The target is an OB-fold nucleic acid binding domain-containing protein from a Marinimicrobia bacterium.

Target sequence: MGAYGFFLHQKEETKFTDKPSLTISSKDLFWRFEVGEGNNIVGEIVSVSGMITDISDSSISLNNSVICWIEKNSFEKRLNKNDTISLRGRCLGFDKNQKKVQLDYIKILDS

Starting nanobody binder, numbered sequentially rather than by an antibody scheme: QVQLVESGGGLVQAGDSLRLSCAASGRIDDDYIVAWFRQAPGKEREFVAAIRLDGGPPYYADSVRGRFTISKDNAKNTVNLRMNSLKSEDTAIYYCAARSWGSGFTVTEKGNLDYWGQGTQVTVSS

In silico complex, binder last:
Amino acid sequence: MGAYGFFLHQKEETKFTDKPSLTISSKDLFWRFEVGEGNNIVGEIVSVSGMITDISDSSISLNNSVICWIEKNSFEKRLNKNDTISLRGRCLGFDKNQKKVQLDYIKILDS
Amino acid sequence: QVQLVESGGGLVQAGDSLRLSCAASGRIDDDYIVAWFRQAPGKEREFVAAIRLDGGPPYYADSVRGRFTISKDNAKNTVNLRMNSLKSEDTAIYYCAARSWGSGFTVTEKGNLDYWGQGTQVTVSS
Repeated sequence: MGAYGFFLHQKEETKFTDKPSLTISSKDLFWRFEVGEGNNIVGEIVSVSGMITDISDSSISLNNSVICWIEKNSFEKRLNKNDTISLRGRCLGFDKNQKKVQLDYIKILDS
Repeated sequence: QVQLVESGGGLVQAGDSLRLSCAASGRIDDDYIVAWFRQAPGKEREFVAAIRLDGGPPYYADSVRGRFTISKDNAKNTVNLRMNSLKSEDTAIYYCAARSWGSGFTVTEKGNLDYWGQGTQVTVSS
């Protein structure tokens, strides 16, 4: 039962946790935090769509409402300000300094 | 500047329905959130419902979810609160409030709203 049973449970849980808990627009995700219902999403994998409002070496922002932390060399396709994209990431919660919901472990989704 | 005026309050029996309206002077654009709060005698003003004017999903306090409906009437430039299955516990002064979108502070806290109406009384008799 030991390690084999744990490994099987880990695979099953990873399979379910890889599926996003929520598919939502960037503005509606921000709204969840504005109504005090964001804590249920923290730590979950979410699929978020929105318009790119800022791009840096380390981040993509969607609709000035969601900031997506990325690794510098993870840009496989060219992304431009004002592009509409969908992505998947882990919700880290709301950052009062950025005034944005934060995501990490970003995967850009094909349209 | 946004000025808000509530209407539609009154005295009703338990089980009745009532519709409140919040009219904004001038136009409030899609960048605003409108919320209803209420204050029962001897209690703190509490959140009831909120809606984003750009068409996002409405949000309700647990005590009214399923009974109350908040909606925007674009033709009349009003935000309405339809209150069904009223209970004596719903007796309160109902306030319309508004704020621009994007501050990140929760709309369920009265201190985070910028504009307030004068309130309209709803009394539910048993």

All structures and binding outcomes here are computed, not measured.

Do the substitutions I33->R in CDR1 and R99->M, G104->L and T106->S in CDR3 leave predicted binding better or worse?

Result: Neither; it looks about equal, and the starting design remains the incumbent. M99 gives up the salt bridge to target E34, but R33 forms one while still resting against target W31, which may compensate. S106 keeps the hydrogen bond to E34's backbone, and L104 only grazes that residue.

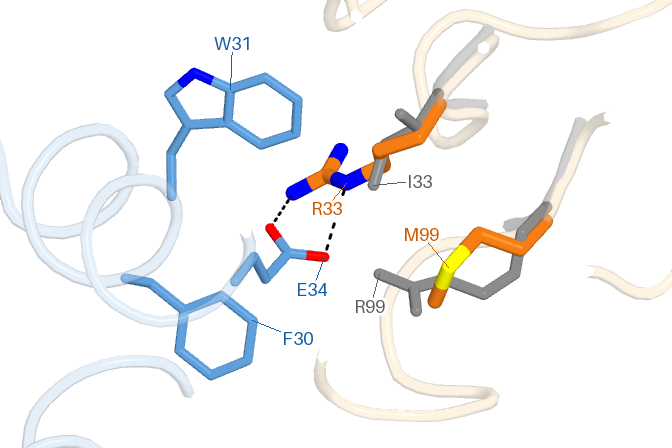
I33->R and R99->M near target F30, W31 and E34, with old side chains gray, new ones orange and target residues blue. Throughout, dashed lines are the polar contacts of just the one model drawn; the text counts only contacts that most of the models share.

How do R99->G and G102->N in CDR3 look for predicted binding?

Result: Very poor; it deteriorates sharply, and the variant cannot be placed reliably. Glycine cannot reproduce R99's salt bridge to target E34, and this time no new arginine stands in. Asparagine also adds bulk where G102 skims target F30 and E34, so either change could be responsible.

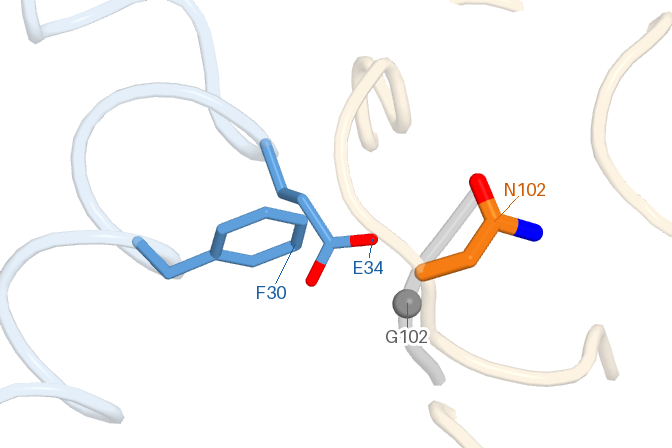
G102->N near target F30 and E34, with the variant laid onto the earlier design's pose.

Is the G104->F variant predicted to hold the target more tightly?

Result: Seemingly not; its grip loosens and its position becomes uncertain. G104 lies at the fringe of target F30, E34 and F94. A rigid aromatic ring may be awkward here, although the earlier variant containing leucine tolerated some bulk.

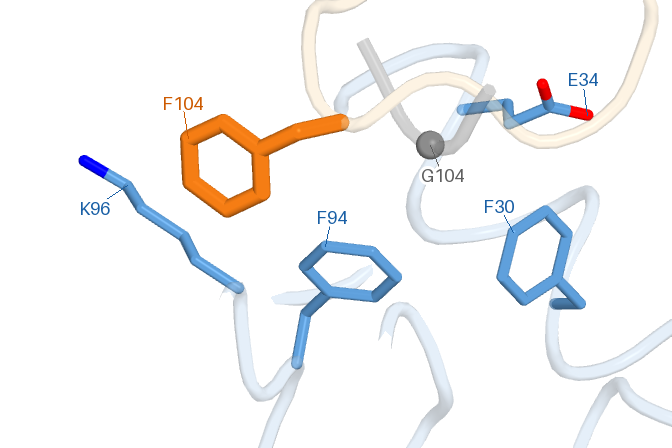
G104->F near target F30, E34, F94 and K96.

Do R52->G and G56->A in CDR2 do anything to predicted binding?

Result: Yes, they weaken it greatly, leaving no dependable binding geometry. R52 lies against target K27 and W31 and pairs its charge with D28, whereas G56 only brushes D28. Losing the arginine is the likelier cause, though it is not tested alone.

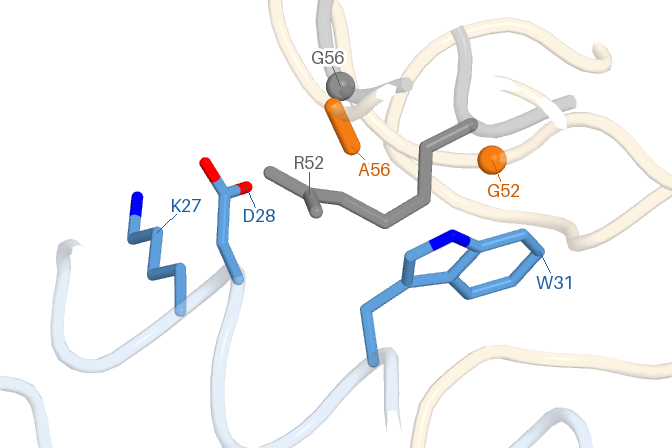
R52->G and G56->A near target K27, D28 and W31.

Will Y59->W in CDR2, with W101->N, G104->I and V107->K in CDR3, let the binder engage more strongly?

Result: No, far less strongly in the prediction, with no trustworthy placement. In the incumbent, Y59 touches target V35 and hydrogen-bonds to E37. W101 covers target K27, F30 and S65 and bonds to E34, while V107 meets W31 and pairs backbones with E34. With all these and G104 altered together, no culprit can be singled out.

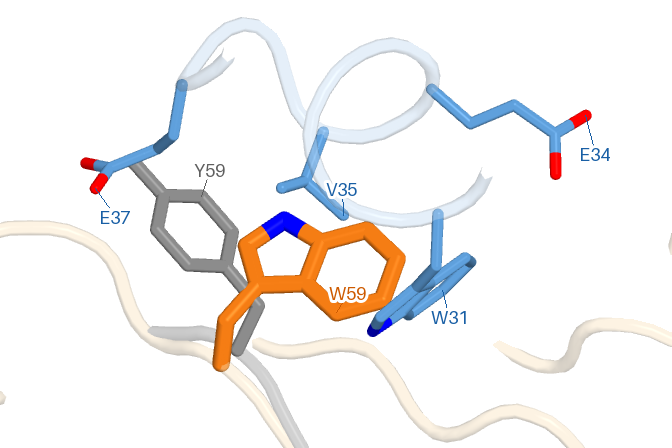
Y59->W near target W31, E34, V35 and E37, with the variant laid onto the earlier design's pose.

Is the predicted effect of A50->V and Y59->T in CDR2, plus F105->V and T108->S in CDR3, positive, negative or null?

Result: Negative. V50 still meets target W31 and T59 still meets V35, but the shorter threonine loses tyrosine's contact with E37. Binder T106 also loses its hydrogen bond to target E34, and the already marginal positions 105 and 108 gain nothing. The reduced reach at 59 may contribute.

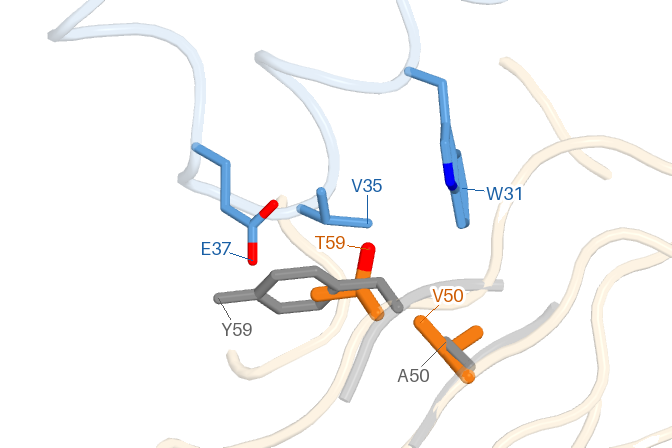
Y59->T and A50->V near target W31, V35 and E37.

Does I33->H alone leave predicted binding better or worse?

Result: Worse, and the arrangement of the complex is uncertain. I33 offers an aliphatic surface to the ring of target W31. Arginine kept that contact earlier, so histidine's short, rigid, polar side chain may simply fit less well than either.

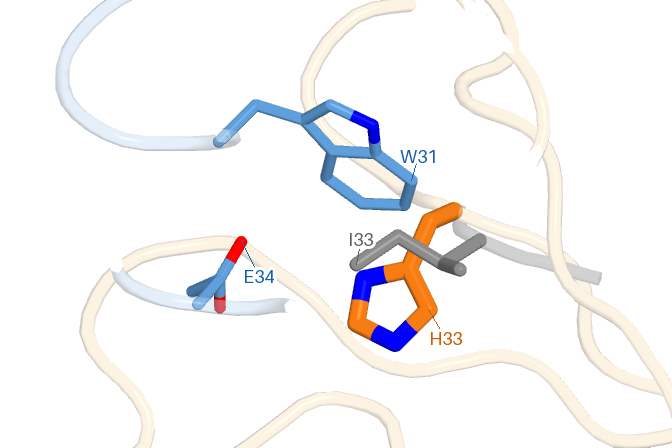
I33->H near target W31 and E34.

How do A50->L, I51->L and P57->G in CDR2, with T108->V in CDR3, look for predicted binding?

Result: Poor; it deteriorates, and no reliable placement emerges. A50 and P57 both touch target W31, and P57's backbone hydrogen-bonds to it, while I51 and T108 are peripheral. Crowding at 50 or a floppier loop at 57 could disturb the fit around the tryptophan.

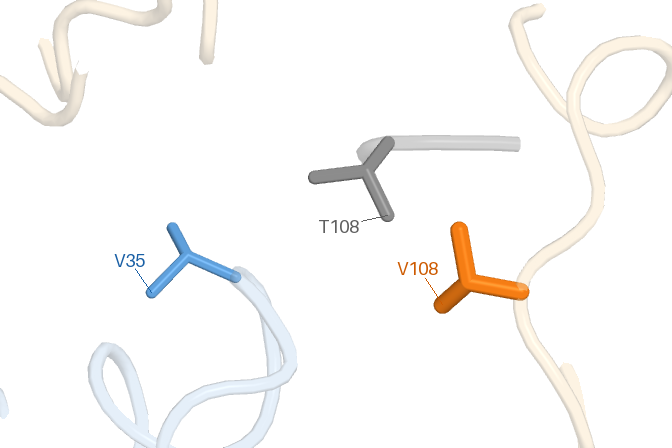
T108->V near target V35, with the variant laid onto the earlier design's pose.

Is the CDR3 variant F105->L predicted to hold on more tightly?

Result: Seemingly yes, and it becomes the incumbent. Both side chains merely graze target E34, and binder T106 actually loses its hydrogen bond to that residue's backbone. The contacts do not explain the gain.

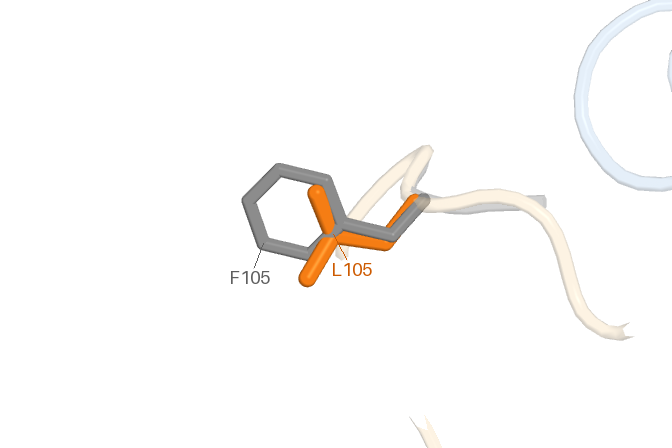
F105->L, with no target residue close enough to be drawn.

Does D54->E in CDR2, with W101->S, G102->S and S103->G in CDR3, do anything to predicted binding?

Result: Yes, it weakens it greatly. E54 preserves the salt bridge to target K27, but S101 cannot cover K27, F30 and S65 as tryptophan does. Positions 102 and 103 drift from the target, and binder P57 slips off target W31. Removing the large ring probably matters most.

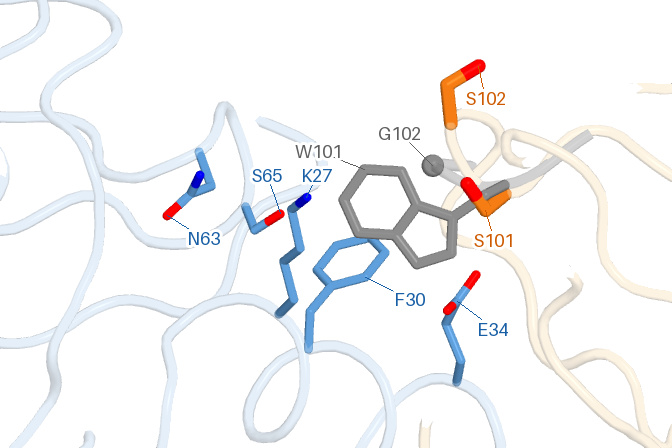
W101->S and G102->S near target K27, F30, E34, N63 and S65.

Will P57->A let the binder engage the target more strongly?

Result: No, less strongly, as modelled. Alanine keeps the backbone hydrogen bond to target W31 but not proline's snug contact with it, and binder W101 loses touch with target S65. Proline's ring may help by holding CDR2 in shape.

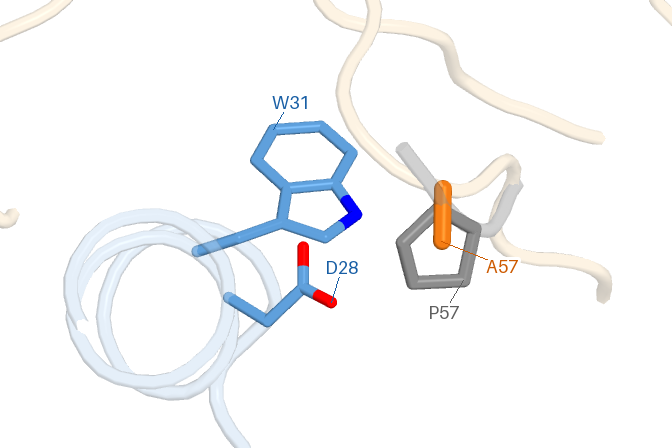
P57->A near target D28 and W31.

Is the predicted effect of W101->F and T106->L in CDR3 positive, negative or null?

Result: Strongly positive, and both join L105 in the incumbent. F101 keeps contact with target K27 and F30 and trades S65 for W31 and E34. L106 lightly skirts target F33 through G36. The backbones of binder S103 and G104 now hydrogen-bond to E34, suggesting that the pair of changes lets the loop settle around this glutamate.

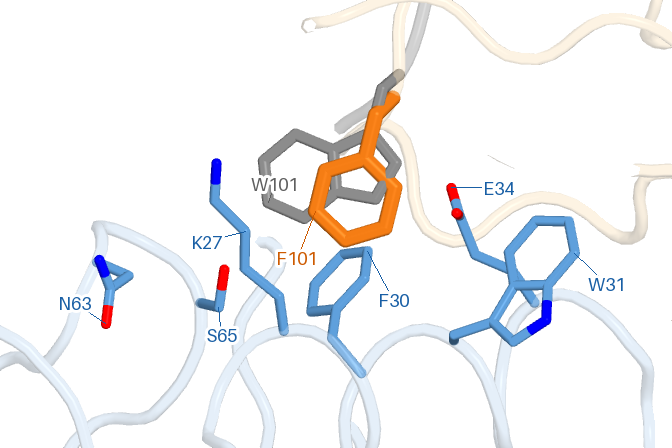
W101->F near target K27, F30, W31, E34, N63 and S65.

Do I33->V, G56->N, Y59->A and G104->E leave predicted binding better or worse?

Result: Much worse. V33 stays against target W31, and N56 gains contact with it and a hydrogen bond to D28. However, A59 loses target E37, and E104 gives up the backbone bond to E34, whose like charge may repel it. Binder R52 and F101 also ease away from target K27, and P57 from W31.

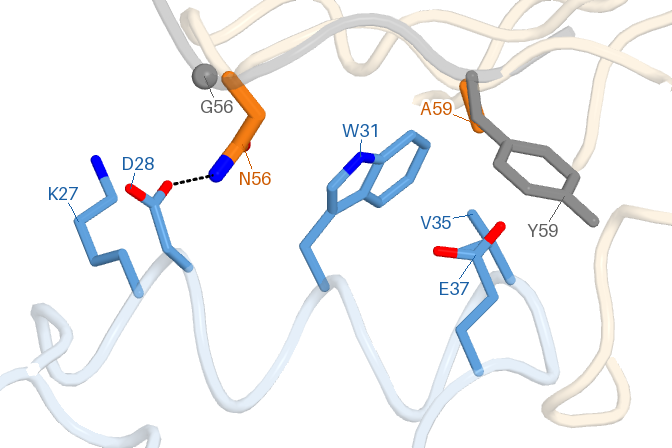
Y59->A and G56->N near target K27, D28, W31, V35 and E37.

How do R52->I, Y59->V, S103->L and L106->Y look for predicted binding?

Result: Very poor; it falls steeply, and the binder has no well-defined position. Isoleucine cannot form R52's salt bridge to target D28, and valine lacks the hydroxyl that Y59 offers E37. The bulkier CDR3 residues might also upset the loop around target E34.

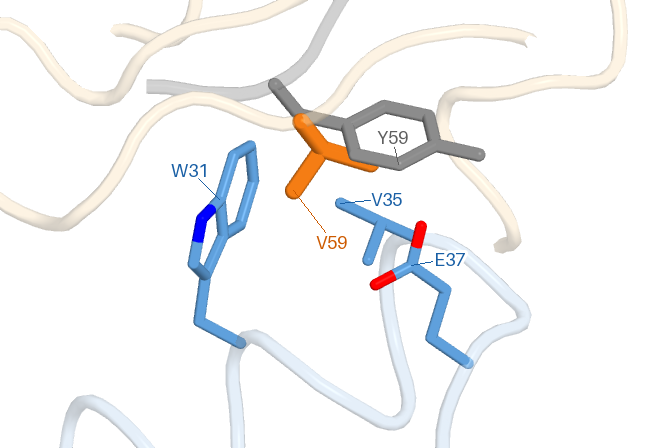
Y59->V near target W31, V35 and E37.

Is the G102->D variant predicted to hold on more tightly?

Result: Seemingly not; its grip loosens drastically. The incumbent's G102 backbone hydrogen-bonds to target E34, whereas D102 makes no lasting contact. Binder F101 and S103 also lose their hold on E34, and V107 on V35. Repulsion between neighboring carboxylates is a plausible cause.

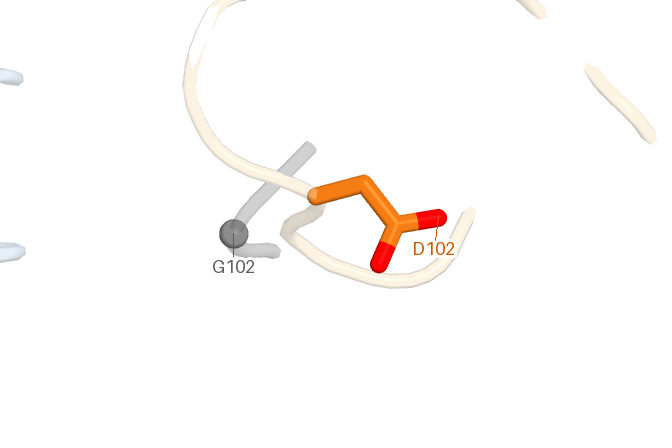
G102->D with the old binder laid onto the new pose, and no target residue close enough to be drawn.

Do G104->S and L106->I do anything to predicted binding?

Result: Yes, they weaken it severely. Binder positions 103 and 104 both lose their backbone hydrogen bonds to target E34, while I106 remains peripheral. This loop shape may rely on glycine's backbone freedom, or be disturbed by isoleucine's branching near the backbone.

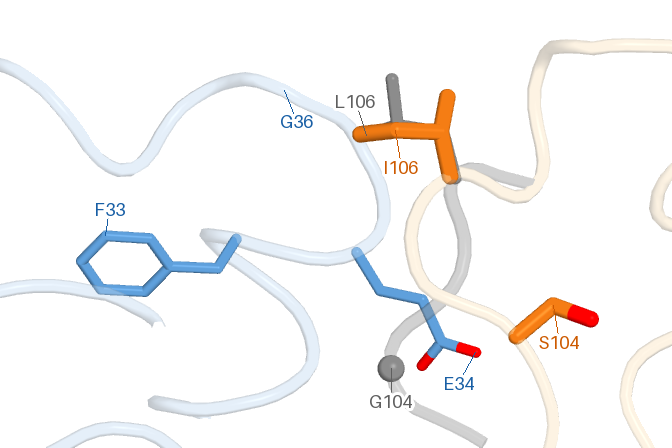
G104->S and L106->I near target F33, E34 and G36, with the old binder laid onto the new pose.

Will S100->L, G102->L, S103->N and L113->W in CDR3 let the binder engage more strongly?

Result: Yes, more strongly in the prediction, and all are carried forward. L102 adds contact with target F30 and S65, and both it and N103 keep their backbone bonds to E34. L100 and W113 have no persistent target contact. In CDR2, Y59 gains target W31 but loses its bond to E37, D54 loses its salt bridge to K27, and P57 fits less closely against W31. Leucine's hydrophobic contact with F30 is a plausible, though not isolated, source of the gain.

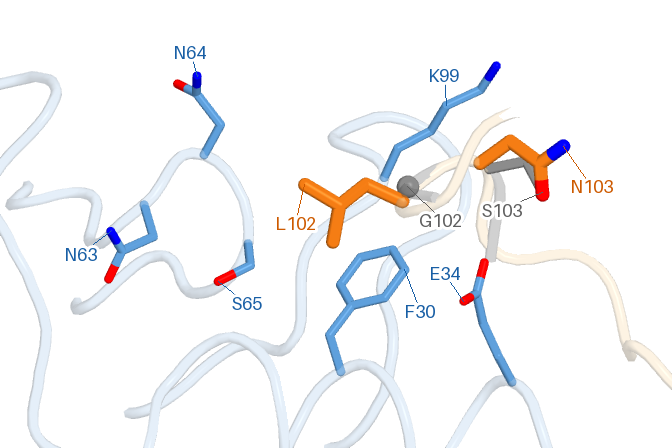
G102->L and S103->N near target F30, E34, N63, N64, S65 and K99.

Is the predicted effect of R52->I and G104->P positive, negative or null?

Result: Strongly negative, with no reliable placement, so the incumbent stands. Isoleucine removes the charge that pairs with target D28, and proline has no backbone NH to donate to E34. Either could be costly.

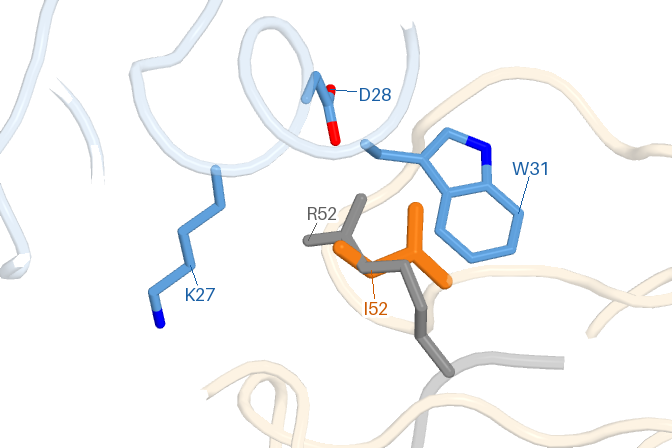
R52->I near target K27, D28 and W31.

The best design overall carries S100->L, W101->F, G102->L, S103->N, F105->L, T106->L and L113->W, all in CDR3. It is predicted to bind far better than the start, with a confidently modelled interface.

Final sequence: QVQLVESGGGLVQAGDSLRLSCAASGRIDDDYIVAWFRQAPGKEREFVAAIRLDGGPPYYADSVRGRFTISKDNAKNTVNLRMNSLKSEDTAIYYCAARLFLNGLLVTEKGNWDYWGQGTQVTVSS

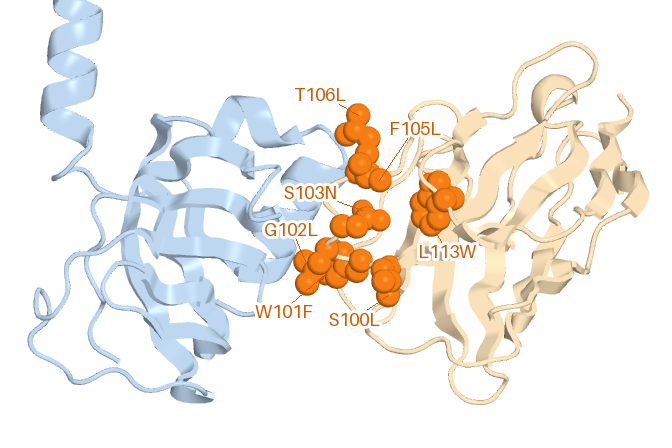
The whole final complex, with the target pale blue, the binder pale orange and side chains that differ from the start as orange spheres.

The predictions favor a binder that grips the target's helical stretch from K27 to V35, especially W31 and E34. Around target W31, they favor aliphatic I33 and V107, proline at 57 and tyrosine at 59, whose bond to target E37 appears dispensable. They also favor R52, which lies against W31 and pairs with target D28. Every variant replacing it fares much worse, although each carries other changes too.

Target E34 is best served by a nearby positive charge, here binder R99, and by backbone hydrogen bonds from binder positions 102 to 104 and 107. The preferred CDR3 has phenylalanine at 101, leucine at 102 against target F30, glycine at 104, and leucines at 105 and 106.

The predictions argue against acidic residues in the loop beside target E34, small polar residues at 101, histidine at 33, alanine at 57, and phenylalanine at 104 or 105.